Mutating a nanobody against an asparaginase/glutaminase C-terminal domain

The target was an asparaginase/glutaminase C-terminal domain-containing protein from a Chloroflexota bacterium.

Target sequence: MSNHDTLPRVDIVYAYGGSDRLLIDAVRENRSDGMVMSGFGSGTFPPIMLEAGSDSIKEGMAVVLASRSTAGRIVSTPKTSKLGFVVADNLHPQKARILLMLSLTLTSDVVVIQEFFDEF

Starting nanobody, numbered sequentially along the chain: QVQLAETGGGLVQPGGARTLSCAASESIRSFHLMGWYRQAPGKPRELVAEIADTGTTEYGDSLKGRFTISRDNAANTVNLQMNNLAPEDTALYYCNAARIKGLELHEYWGQGTQVTVSS

In silico complex, binder last:
């Protein structure tokens, strides 16, 4: 029987008014296996959050971009793809967290992880 | 075989309140995510509220403040408190649970409970 003790740790960081990078940096410093960044609307993120997320990716963390909007989709852009972000399409942050937890038990390859999100 | 059973639906007056309960056939602590969705006739199913194993909650658009999701470990239920109900809240409300078990993502749905808000 599986249990939660053996699963990768994935934290969620939400955008808010006056967003800075403090929480993203804390997740990176605590060495979580993955992170979901929840933006506003259909993929809008403050640039400072994307910069912090990119720093986390450079240190080997898997980072997924998601939206709480029921109508929004997060789609890959040249910028986010170049930086190594995974996009959750229309999965809201809590579902994206669970899928990333599962994905990280199977692979560390960001291209394969994105394929899991595209197929879900 | 996981089973989810919703209770607490029914007819309610505008401005009224109602608590929905979702009982699970297994410990609610075994799920990574539990929540409530609703579907009104002719509309897609939409997220109402969800609570993760971390305790973090999420709400559908414009529902935070009126609706509150919580876990009751002693009763083994996930509850949705709905306040200030209006006719647009009329829908079939579904319990949902998800977890990783083995190398698979499992998702479970209840049969739903009808909430009808009328004047």
């Amino acid at each position: 029987m599986s249990n939660h003790d053996t699963l990768p740790r994935v934290d969620i960081v939400y955008a808010y008014g006056g967003s800075d990078r403090l929480l993203i940096d804390a997740v990176r410093e605590n060495r979580s296996d993955g992170m979901v960044m929840s933006g506003f609307g259909s993929g809008t993120f403050p640039p400072i959050m994307l910069e912090a997320g990119s720093d986390s990716i450079k240190e080997g963390m898997a980072v997924v971009l998601a939206s709480r909007s029921t109508a929004g989709r997060i789609v890959s852009t040249p910028k986010t793809s170049k930086l190594g972000f995974v996009v959750a399409d229309n999965l809201h942050p809590q579902k994206a967290r669970i899928l990333l937890m599962l994905s990280l038990t199977l692979t560390s390859d960001v291209v394969v992880i994105q394929e899991f999100f595209d197929e879900f | 075989q996981v089973q989810l059973a919703e209770t607490g639906g029914g007819l309610v007056q505008p401005g009224g309140a109602r608590t929905l309960s979702c009982a699970a056939s297994e410990s609610i602590r075994s799920f990574h995510l539990m929540g409530w969705y609703r579907q009104a006739p002719g509309k897609p199913r939409e997220l109402v509220a969800e609570i993760a194993d971390t305790g973090t909650t999420e709400y559908g658009d414009s529902l935070k403040g009126r609706f509150t999701i919580s876990r009751d470990n002693a009763a083994n239920t996930v509850n949705l408190q709905m306040n200030n109900l209006a006719p647009e809240d009329t829908a079939l409300y579904y319990c949902n649970a998800a977890r990783i078990k083995g190398l698979e993502l499992h998702e479970y749905w209840g049969q739903g409970t009808q909430v009808t808000v009328s004047s």

Every structure and binding outcome here came from a computer prediction, and none was measured in the laboratory.

The first candidate carried T54I in CDR2 and L105I in CDR3, and it scored far below the starting design, our initial template. The binder's T54 had only grazed target R97, while its L105 had rested against target F120. Isoleucine is as hydrophobic as leucine but branches closer to the backbone, which may have spoiled that fit. The candidate could not be placed reliably on the target, so its own contacts were unknown.

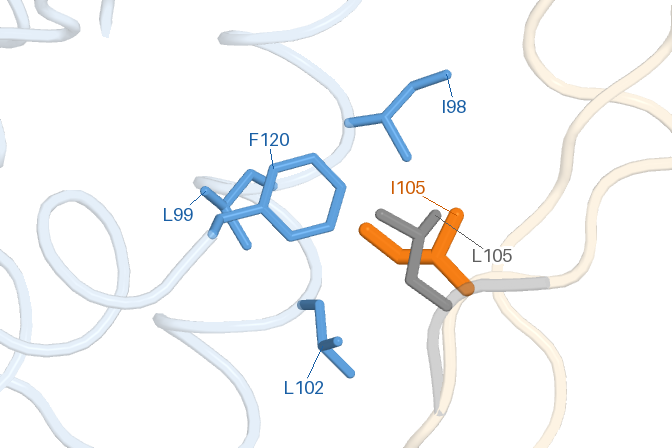
L105I beside target I98, L99, L102 and F120, with the old side chain in gray, the new one in orange and target residues in blue. The close-ups each come from a single predicted structure, whose polar contacts are dashed; the text goes by what most predictions agree on, which may be fewer bonds.

Next, T54I was paired with L103R in CDR3, and predicted affinity fell. The binder's L103 had packed against target L106, and arginine put a charge at that nonpolar contact. Again the binding position was uncertain, and either mutation could have been responsible.

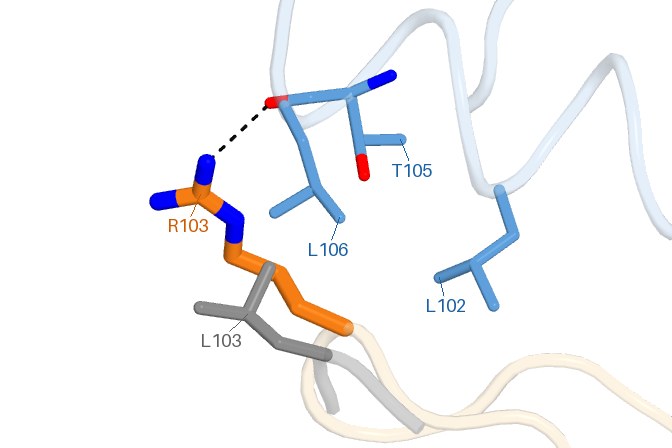
L103R near target L102, T105 and L106.

With R29S and L33V, both in CDR1, the modelled interface deteriorated sharply. The binder's R29 had made no lasting contact, but its L33 had lain against Q94, K95 and I98 on a target helix. The shorter valine may have left a gap there, although no dependable complex emerged to show it.

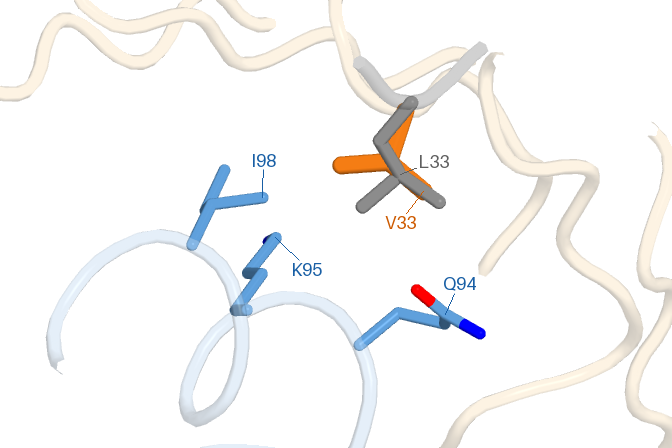
L33V against target Q94, K95 and I98.

Combining L33F with K101G in CDR3 also scored far below the template, with no settled binding mode. A rigid ring might have crowded the helix where leucine had fitted. The binder's K101 had no regular partner on the target, but glycine could have loosened its loop.

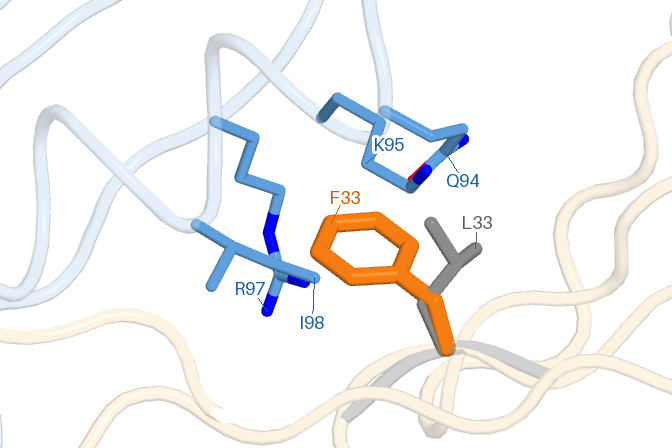
L33F near target Q94, K95, R97 and I98, with the candidate laid onto the template's pose.

D53G in CDR2 came with L105N, and predicted affinity fell steeply. The first mutation removed the carboxylate that had formed a salt bridge with target R97. The second offered a polar amide to target F120 in place of leucine. Either loss could explain why the prediction found no clear placement.

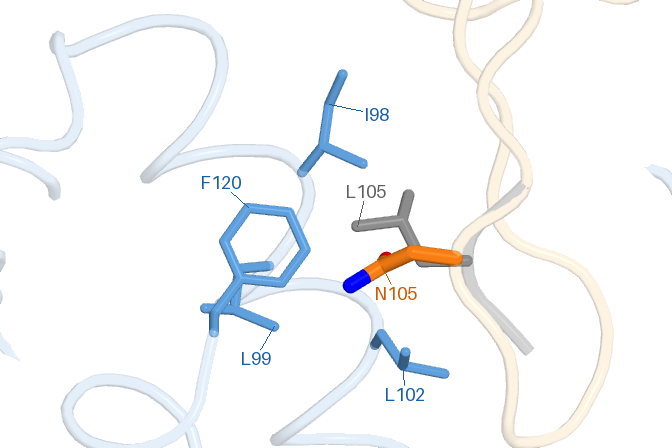
L105N near target I98, L99, L102 and F120, superimposed on the template's pose.

The CDR3 pair K101Y and E104Y made the modelled interface deteriorate badly, leaving the complex ill defined. Neither original residue had offered much, with binder K101 lacking a stable contact and E104 just brushing target L102. The old contacts therefore did not explain the result.

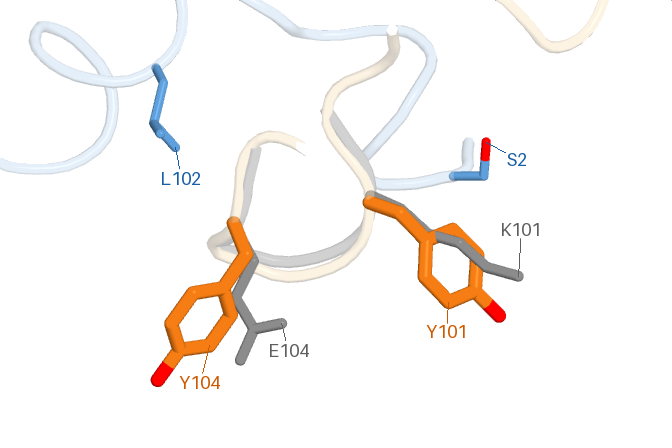
E104Y and K101Y with target S2 and L102.

A candidate with L33I and K101R scored far below the template. Both mutations were conservative, keeping a hydrophobic side chain at one site and a positive charge at the other, yet no trustworthy complex appeared. Of the two binder residues, only L33 had steadily touched the target, so I would suspect that leucine's exact shape mattered.

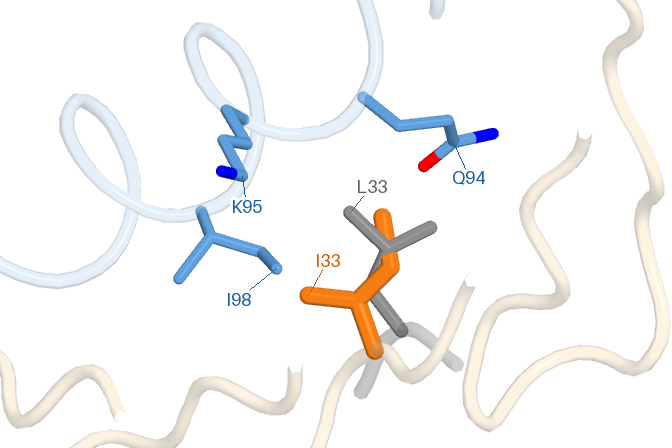
L33I against target Q94, K95 and I98.

Predicted affinity fell a long way with E104T and E107D in CDR3. The binder's E104 had been marginal, but E107 had formed a salt bridge with target K95. Aspartate kept the charge on a shorter arm and may have failed to reach, though the placement was too uncertain to tell.

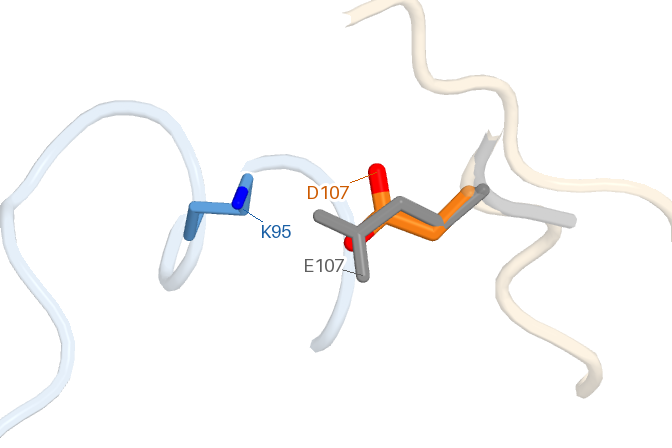
E107D and target K95, with the candidate overlaid on the template's pose.

L33R with L103I likewise scored far below the template and gave no credible arrangement. At binder position 33, arginine would have brought a positive charge close to target K95 and the nonpolar I98. That seemed a harsher change than offering isoleucine to target L106, but the two were not separated.

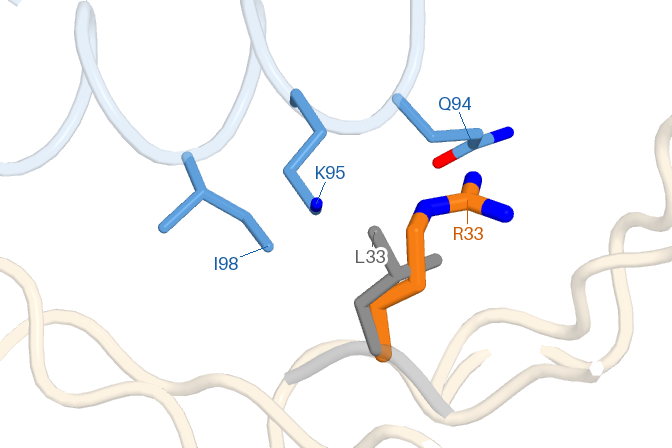
L33R near target Q94, K95 and I98, laid onto the template's pose.

Then came D53E and T56S, both in CDR2, and the modelled interface improved. The binder's E53 kept the salt bridge with target R97, now on a longer arm. Where T56 had only skimmed target Q94, S56 formed a hydrogen bond with it, perhaps because losing a methyl group allowed a closer approach. The pair came out ahead even though binder E58 lost its salt bridge with target R68, and this candidate became the template.

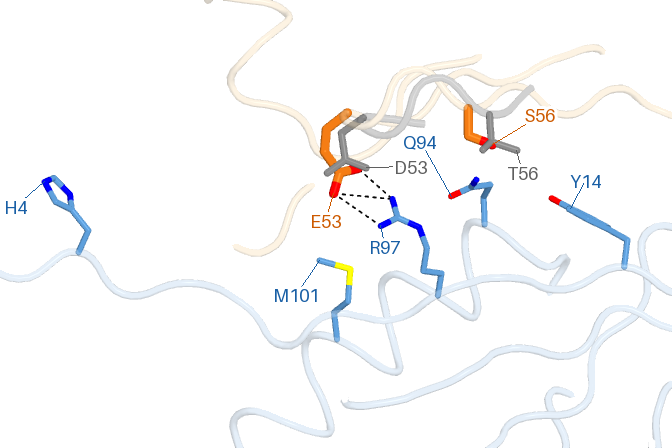
D53E and T56S among target H4, Y14, Q94, R97 and M101.

On that template, A98L and L103R in CDR3 raised predicted affinity. The binder's small A98 had made no steady contact, whereas leucine reached the target's I98, plausibly filling empty space with nonpolar surface. Binder R103 still packed against target L106, as arginine's long hydrocarbon stem allows. So L103R was tolerable here, unlike its earlier pairing with T54I on a different template. Elsewhere, binder E58 regained target R68, and the framework residue Y37 lost its hydrogen bond to target H92. Both mutations were carried forward.

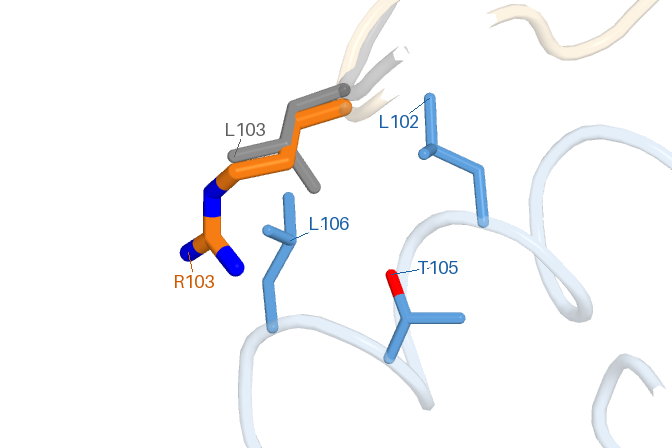
L103R alongside target L102, T105 and L106.

L33R returned with G102Q in CDR3, and the candidate scored far below the new template, without a reliable position on the target. Arginine again replaced the leucine that had fitted against target Q94, K95 and I98. The binder's G102 had hardly met target L102, but its loop may have needed glycine's flexibility.

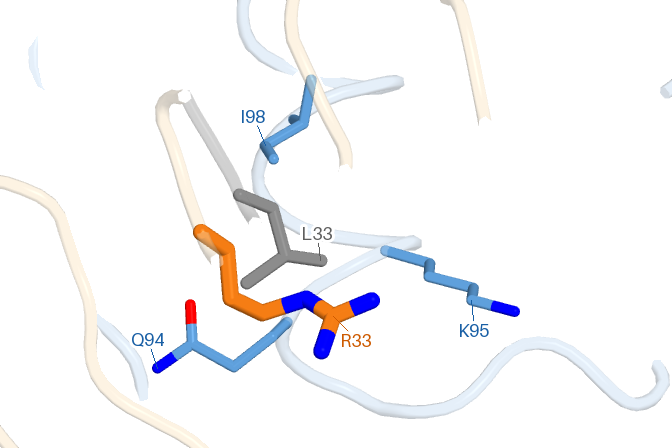
L33R facing target Q94, K95 and I98.

With H32M in CDR1 and E58W in CDR2, the modelled interface deteriorated. Methionine preserved the binder histidine's packing on target L7 and I98 and also reached target M101. Tryptophan, however, gave up the binder glutamate's hydrogen bond and packing with target Y14 and its salt bridge with R68, which it now merely brushed. Binder R103 also slipped off target L106. These losses probably outweighed any benefit from methionine.

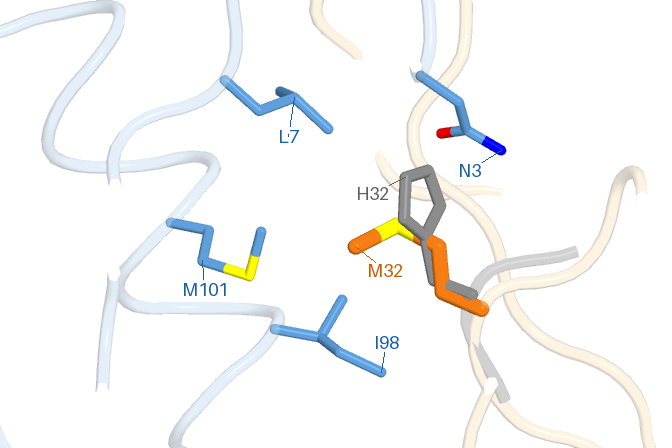
H32M among target N3, L7, I98 and M101.

E50D in CDR2 together with L98M scored above the template. The binder's E50 had hydrogen bonded to target H92 and packed on H92 and Q94. The shorter D50 left H92 and made a hydrogen bond to Q94. Meanwhile binder M98, long and flexible, extended leucine's contact with target I98 to K95 and F120.

The neighbours rearranged too. Binder Y37 packed against target K95, S56 made a backbone hydrogen bond to Q94, and E58 traded its bonds with Y14 and R68 for one to the Q94 backbone. Binder R103 left target L106. The gain may have come from a snugger fit around the Q94 helix, though neither mutation could be credited alone. This became the template.

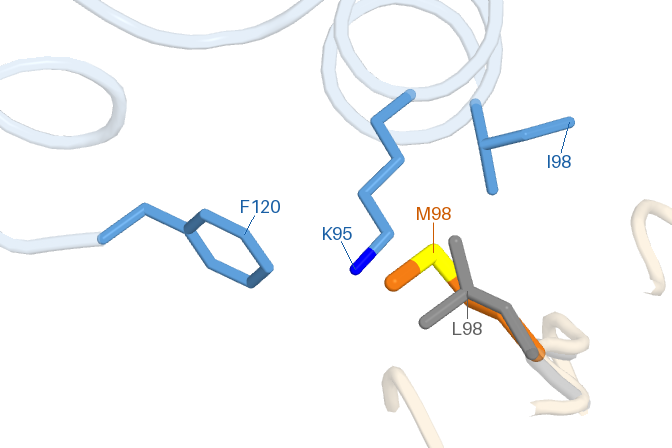
L98M against target K95, I98 and F120.

M98I with R103K left predicted affinity essentially unchanged. At binder position 98, isoleucine kept target K95 but lost I98 and F120. Lysine at 103 preserved arginine's hydrogen bond to the backbone of target T105 and added packing on L106. The loss and gain may have cancelled, and the template stayed as it was.

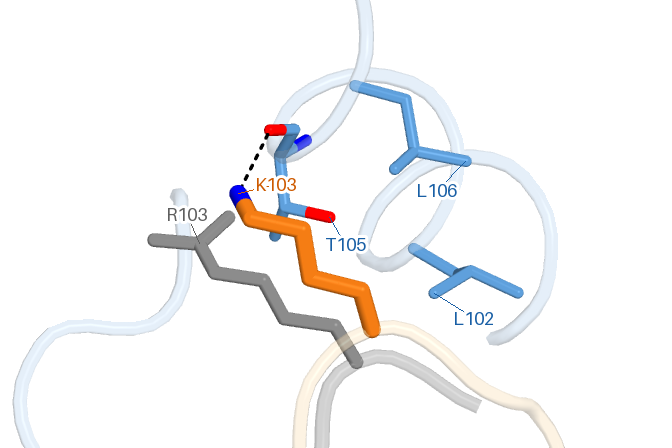
R103K near target L102, T105 and L106.

For T54E with L105F, the modelled interface deteriorated severely. Binder E54 still only grazed target R97, forming no salt bridge despite its charge. Binder F105 kept target F120 and reached I98, but binder M98 lost its own contact with I98, and Y37 stopped packing on target K95. The bulky ring may have gained its contact by displacing its neighbours.

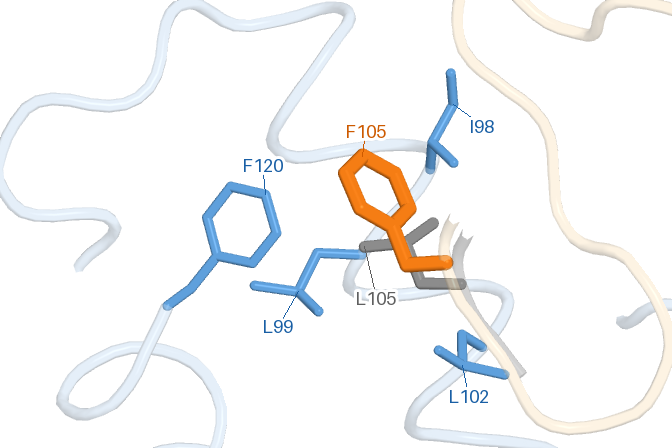
L105F beside target I98, L99, L102 and F120.

H32W with L33W scored far below the template. The binder's H32 had packed on target L7 and I98, and L33 on Q94, K95 and I98. Adjacent tryptophans were probably too bulky for that surface, though the prediction offered no firm structure to confirm a clash.

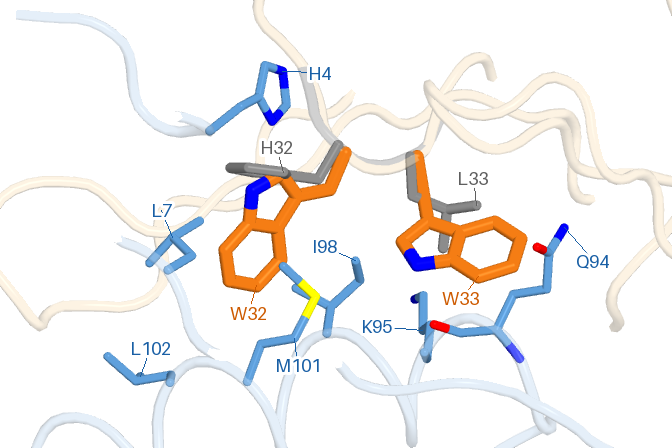
H32W and L33W near target L7, Q94, K95 and I98, superimposed on the template's pose.

The best design was therefore the template established by E50D and L98M. Relative to the start it carried E50D, D53E, T56S, A98M and L103R. It scored far above the starting nanobody, and its interface was predicted with confidence.

Final sequence: QVQLAETGGGLVQPGGARTLSCAASESIRSFHLMGWYRQAPGKPRELVADIAETGSTEYGDSLKGRFTISRDNAANTVNLQMNNLAPEDTALYYCNAMRIKGRELHEYWGQGTQVTVSS

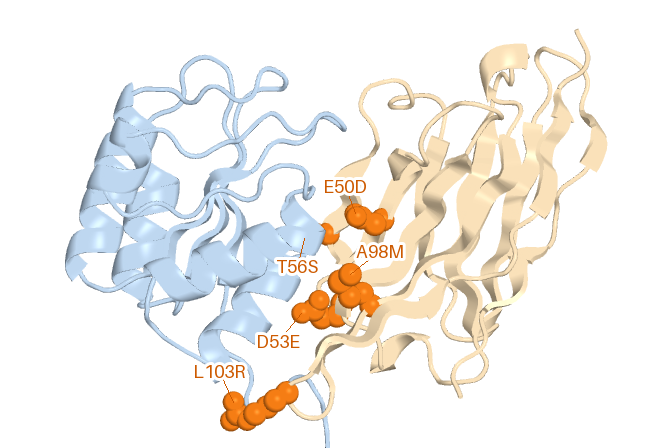
The whole final complex, with the target in pale blue, the binder in pale orange and side chains that differ from the start as orange spheres.

So what did this target want? The predictions favored a close nonpolar fit around target I98, supplied by binder H32, L33, M98 and I100, with I100 also covering target L7, M101 and L102. Against target F120 they favored leucine at binder position 105 and a flexible methionine at 98. Around that core, binder E53 and E107 supplied negative charges for target R97 and K95, while D50, S56 and E58 hydrogen bonded to target Q94. The binder's framework helped, with Y37 on target K95, L47 on H92 and D61 on S69. Binder position 103 accepted a long basic side chain that could reach the backbone of target T105.

The predictions argued against replacing binder L33 or L105, even conservatively, against removing the charge at 53 or shortening the side chain at 107, and against large rings where leucine or a polar contact already fitted. Changes at binder T54, K101 and E104 also appeared only in poorer candidates, despite their scant contacts. Because mutations always came in pairs, each of these warnings was an inference. What the predictions favored overall was to preserve the existing core, fill the empty space beside it, and adjust the size of the polar side chains around it.